The site on FlgN, a flagellar biosynthesis protein from Brachyspira, posed a problem of mixed chemistry. Its helices presented aromatic and aliphatic side chains interspersed with charged and polar ones, so a binder had to cover greasy surface without leaving buried polar groups unpaired.

Target sequence: MFNLYEELTKIEIILSKEIEVYKIILEDEERKVNSIIDTRLQDVHMYCDHQSEKMKEANELRKLRENITDLIILNKFPHLSQTATLSDIIRKIPLNKTAKISSLRLELVTLMARLKHLNKLAPKLFDEALDFFTDMKEVLNESKKVGYNNKGKEHLLNKRLSVLINKQV

Starting minibinder, 69 residues in two helices: MSKAEKKRKKAKKRVKEFLEIAEEVEPIDPELAEVAREVAEFAKAFSKYLENFEENMELKKEFLDEDDD

Co-folded model of the target and the binder:
């Protein structure tokens, strides 16, 4: 037997769980970026793996929420578009029954915006890292070819590593 | 192919290249071989980061579709 307010309560619980998972995803993103900057390479692998697991959890929660939203549309709002969303349903339900859901949605959108902001730095970091790898390949191949001049090659390697580190700040 | 996927493939190619250089240099200059292996580890971690970045973009894409109504 269908009960609208019981299903809305399920959505509140799922949104609350999604928020907690996204907070963890944000923490991992910050730690991941800092680990790259600090060249703590094993930490990069660890935070990437943890974040991937949490992304799967977030996706599963979203699918559960979408299934409940679809059930509500089928039973109470069957004339809405097949693309109707939770936001569309909320506007048709009394505010005192949906205020918590609306607050949770806003918090989740805020967390997503923060994640998007952190990801804006990634393309520049990618280009700088790839340039560094190209430069290092050239230096290492020259060292093979020329034989021995460790002072000159060592100085150049140290200078290029320092430039990469400084650019990340 | 996405920009991130292209860069991830470049990073993976660099891992192989630096490991090959390390093998070639090991009998001549072991310290330089170690530098090449360290750079290979950096490229490997960066490739992992790019893979994770691609997953992040897919998650946001799905969620944003819901928020764009």
């Amino acid at each position: 037997m269908f009960n609208l307010y019981e299903e809305l309560t399920k959505i509140e619980i799922i949104l609350s769980k999604e928020i907690e998972v996204y907070k963890i995803i944000l923490e991992d993103e910050e730690r991941k970026v800092n680990s790259i900057i600090d060249t703590r390479l094993q930490d990069v692998h660890m935070y990437c793996d943890h974040q991937s697991e949490k992304m799967k959890e977030a996706n599963e929660l979203r699918k559960l929420r979408e299934n409940i939203t679809d059930l509500i549309i089928l039973n109470k709002f069957p004339h809405l578009s097949q693309t109707a969303t939770l936001s569309d349903i909320i506007r048709k339900i009394p505010l005192n029954k949906t205020a918590k859901i609306s607050s949770l949605r806003l918090e989740l959108v805020t967390l997503m915006a923060r994640l998007k902001h952190l990801n804006k730095l990634a393309p520049k970091l990618f280009d700088e890292a790839l340039d560094f790898f190209t430069d290092m390949k050239e230096v290492l191949n020259e060292s093979k070819k020329v034989g021995y001049n460790n002072k000159g090659k060592e100085h150049l390697l140290n200078k290029r590593l320092s430039v990469l580190i400084n650019k990340q700040v | 192919m996405s920009k991130a996927e292209k860069k991830r493939k470049k990073a993976k190619k660099r891992v192989k290249e630096f490991l090959e250089i390390a093998e070639e240099v090991e009998p001549i200059d072991p310290e330089l071989a170690e530098v090449a292996r360290e750079v290979a580890e950096f490229a490997k971690a960066f490739s992992k980061y790019l893979e994770n970045f691609e997953e992040n973009m897919e998650l946001k894409k799905e969620f944003l579709d819901e928020d764009d109504d």

All structures and binding effects described here were computed, not measured. Each mutant was made from, and compared with, the running best, initially the starting design.

## R14Q+A36Y

Binder R14, in helix 1, lay against target F133 and hydrogen-bonded to T134, near the like-charged K137. Binder A36, in helix 2, grazed target L140. Predicted binding was reduced. Y36 reached target F133, but Q14 only brushed L130 and T134, and the pose shifted. The lost arginine contacts or the added bulk may have been responsible.

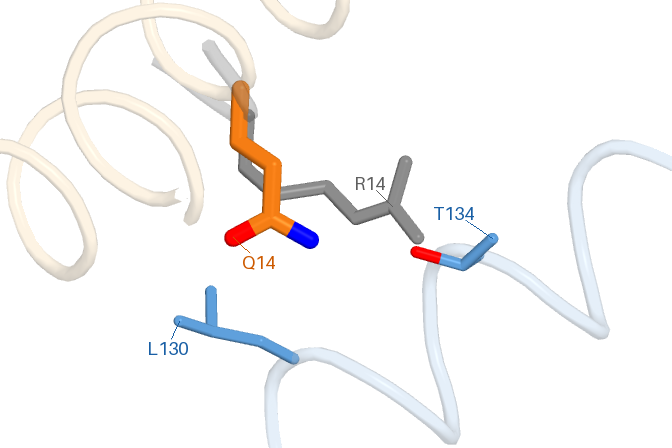
R14Q near target L130 and T134, with the old binder overlaid on the new pose (old side chain gray, new orange, target residues blue). Each close-up shows one of several predicted models, with close polar atoms joined by dashes; the description keeps to bonds found in a majority of the models.

## K60R+E66L

In helix 2, K60 rested on target L115, while binder E66 formed a salt bridge with target R65 close to the target's own E66. The modelled interface improved, making this the running best. R60 contacted target M112 and K116 and hydrogen-bonded to N119. L66 nestled against target R65, L86 and L108, with backbone hydrogen bonds to S87 and R105. Replacing charge repulsion with nonpolar packing plausibly helped, though neither change was tested alone.

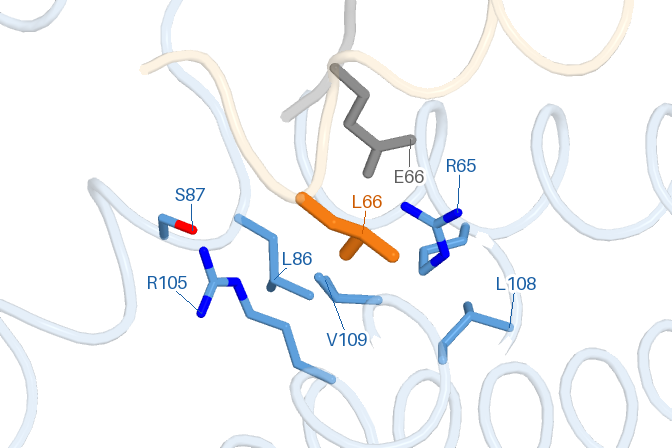
E66L among target R65, L86, S87, R105 and L108, with the old binder overlaid on the new pose.

## V39F+D67W

V39 in helix 2 contacted target F133 and M136, and D67 in the binder's tail skimmed target R105 and V109. Predicted binding was essentially unchanged, and neither change was kept. F39 met target F132, M136 and L140, and W67 leaned on R105. The larger side chains may have mostly traded one contact for another.

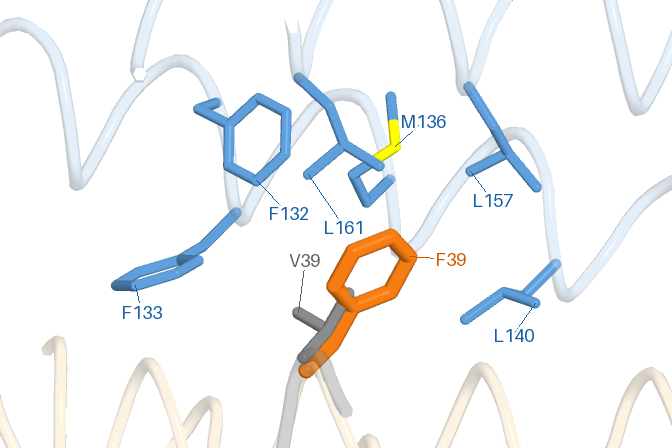
V39F beside target F132, F133, M136 and L140.

## N56D+R60L

Binder N56 hydrogen-bonded to target Q51, and R60 engaged target M112, K116 and N119. This mutant was a poorer predicted binder. D56 paired with target K32 but sat near the acidic E29, while L60 lay against target M112, L115 and K116. Both hydrogen bonds disappeared, and that loss or the repulsion may have outweighed the new salt bridge.

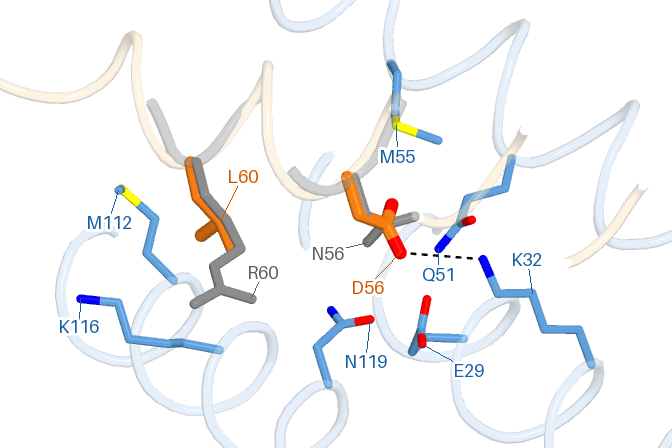
N56D+R60L with target E29, K32, Q51, M112, K116 and N119.

## K7M+L64M

K7 in helix 1 formed a salt bridge with target D127 and touched L130; binder L64 had no stable partner. The mutant was about level by the score and was set aside. M7 contacted target P123 and D127, and M64 grazed K116. In a shifted pose, binder K10 paired with target D127 and D131, perhaps compensating.

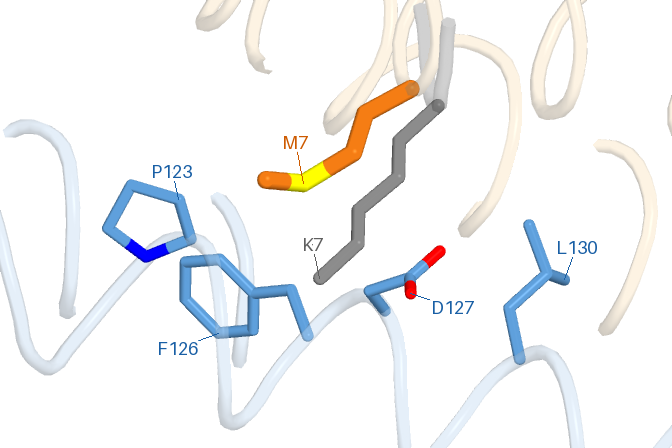
K7M near target P123, F126, D127 and L130.

## L50V

L50, midway along helix 2, rested against target F126. Valine was expected to make little difference, so leucine stayed. V50 still reached the same ring, suggesting that a smaller aliphatic group sufficed for this contact.

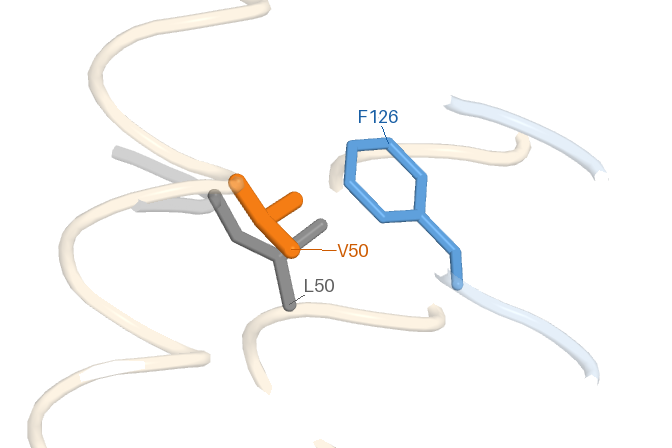
L50V beside target F126.

## M57N+L66H

Binder M57 touched target N119, and L66 lay against target R65, L86 and L108. The modelled interface deteriorated sharply. N57 had no lasting contact, and H66 gave up the leucine's partners to touch and hydrogen-bond to target E66. Lost nonpolar packing was the likely cost, though its division between the positions was unresolved.

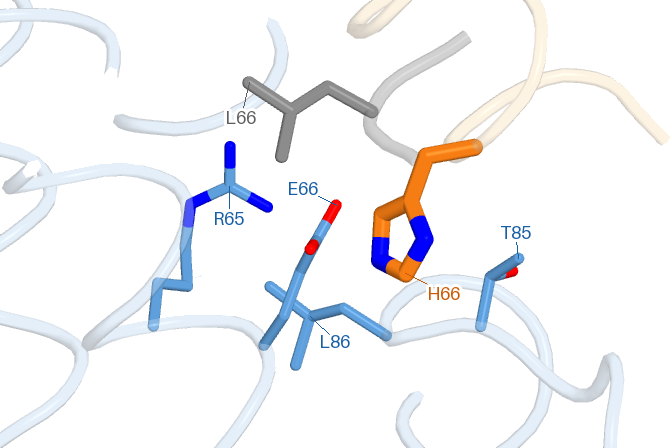
L66H near target R65, E66, T85 and L86, with the old binder overlaid on the new pose.

## V35D+F42W

In helix 2, V35 lightly touched target M136, while F42 sat among target L41, F132 and F133. Predicted binding hardly moved, and the running best stood. D35 made only marginal contacts. W42 kept target L41 and F133 and reached T39 and L161, but binder A45 lost its packing, possibly cancelling any gain.

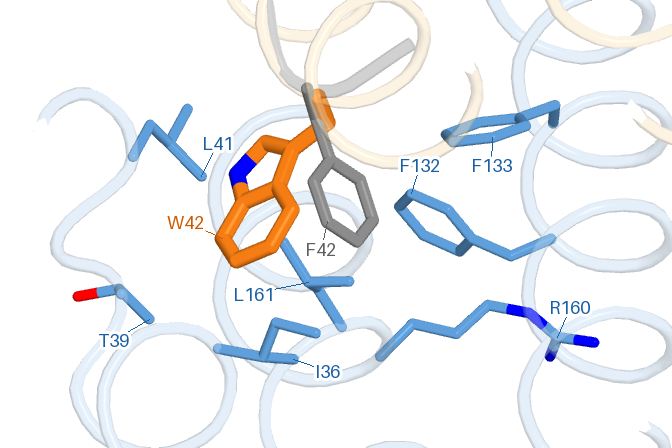
F42W among target T39, L41, F132, F133 and L161.

## N52K

N52 in helix 2 hydrogen-bonded to target K32, Q51, S52 and the backbone of C48. Predicted binding was greatly reduced. The mutant could not be placed reliably, leaving its contacts unknown. A compact amide both donates and accepts hydrogen bonds, whereas the longer lysine only donates and would probably be repelled by target K32.

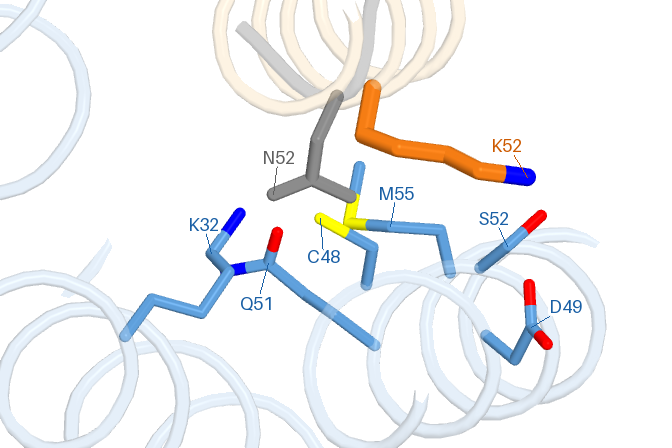
N52K with target K32, C48, Q51 and S52.

## F46V+N56Q

Binder F46 contacted target F126, A129, L130 and F133, while N56 hydrogen-bonded to target Q51. The mutant was a better predicted binder and became the running best. V46 retained target A129 and F133. Q56 hydrogen-bonded to target E29, Q51 and N119 and lay against M55. Its extra methylene probably brought the amide within reach of more partners, although V46 may also have contributed.

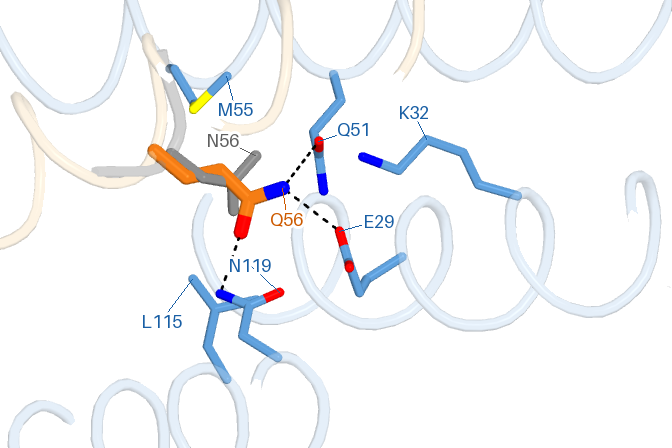
N56Q among target E29, Q51, M55 and N119.

## L50I

Binder L50 still leaned on target F126. Isoleucine proved superior by the score and was carried forward. I50 touched the same ring, so the contacts did not explain the gain. Since valine had been neutral, albeit in an earlier background, branching near the backbone alone seemed an insufficient explanation.

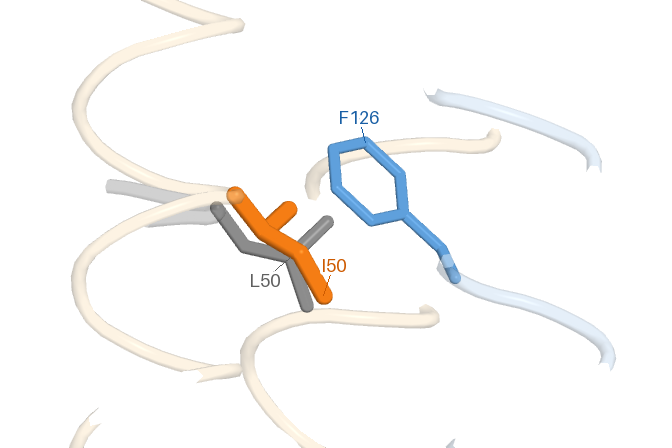
L50I beside target F126.

## F18V+F42G

F18 in helix 1 covered target F133, M136, K137 and L140, and F42 in helix 2 met target L41, F132, F133, L161 and L164. Together, the changes were expected to hurt severely. V18 merely grazed target K137 and L140, as G42 did L41 and F133. Removing both rings probably left this hydrophobic patch underfilled, and glycine may also have destabilized the helix.

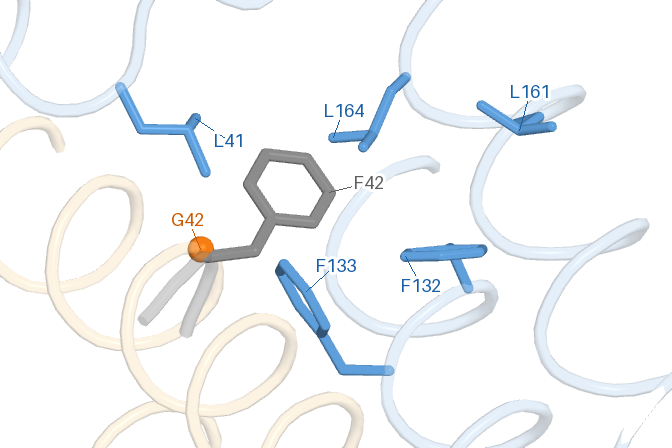
F42G among target L41, F132, F133, L161 and L164.

## R60F+F63L

Binder R60 touched target M112 and K116 and hydrogen-bonded to N119; F63 covered target L108, V109 and M112. Predicted binding stayed about the same, and the pair was dropped. F60 lay on target L115 and K116, and L63 kept only M112. The arginine's hydrogen bond thus appeared dispensable, perhaps offset by the new ring's packing.

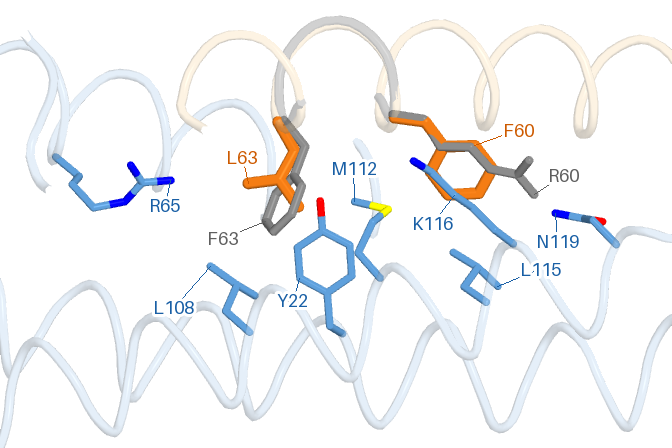
R60F+F63L near target L108, M112, L115, K116 and N119.

## E38N+E41N

In helix 2, E38 and E41 only skimmed target L157 and L41, respectively. The modelled interface was neither clearly better nor worse, so both glutamates remained. N38 had no consistent partner and N41 still grazed target L41, as would be expected of peripheral positions.

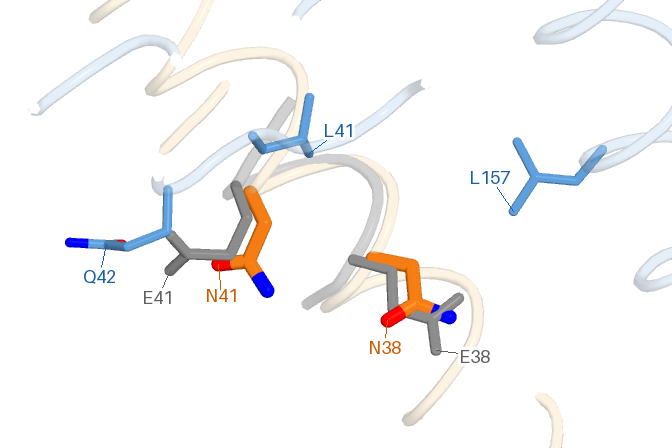
E38N+E41N near target L41, Q42 and L157.

## L32Q

L32, early in helix 2, contacted target L140 and S143. The change left predicted binding roughly unchanged and was not retained. Q32 only brushed those residues, suggesting that this packing contributed little.

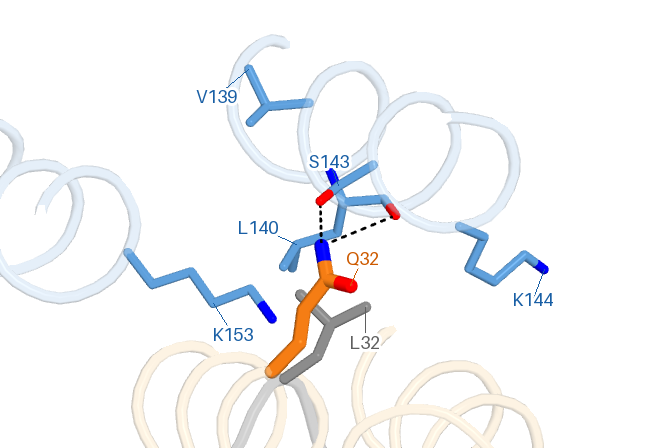
L32Q beside target L140 and S143.

## D29H+E55D

D29, in the binder's connecting loop, grazed target Y148 and N150, while E55 hydrogen-bonded to target S52 and touched M55. The mutant was comparable by the score and was not adopted. H29 met target G147, and D55 kept M55 but lost the hydrogen bond. New polar contacts from binder D68 to target S87 and R105 may have balanced that loss.

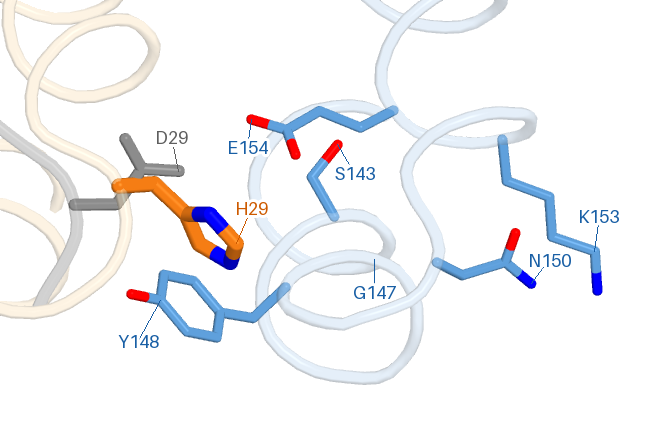
D29H near target G147, Y148 and N150.

## The best design and what the predictions favored

The best design carried F46V+L50I+N56Q+K60R+E66L. It was a far better predicted binder than the start, with a confidently modelled interface.

Final sequence: MSKAEKKRKKAKKRVKEFLEIAEEVEPIDPELAEVAREVAEFAKAVSKYIENFEEQMELRKEFLDLDDD

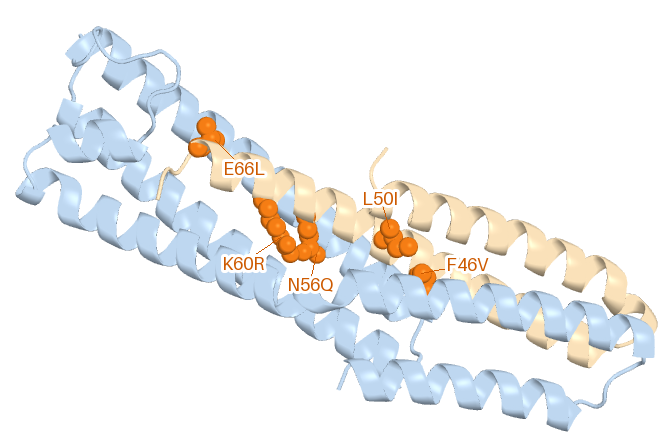
The final complex, with the target pale blue, the binder pale orange and side chains that differ from the start as orange spheres.

The predictions favored large hydrophobic side chains at binder positions 18 and 42, around target F133, with isoleucine at 50 against target F126; valine sufficed at 46. The polar patch around target K32 and Q51 favored neutral amides, asparagine at binder position 52 and, alongside V46, glutamine at 56. Leucine at 66 was favored together with R60, although its contacts were not prominent in the final model. Binder positions 32, 38 and 41 tolerated polar replacements.

The predictions argued most directly against lysine at 52. From paired changes, they also disfavored removing both rings at 18 and 42, polar residues at 57 and 66, aspartate at 56 with leucine at 60, and glutamine at 14 with tyrosine at 36.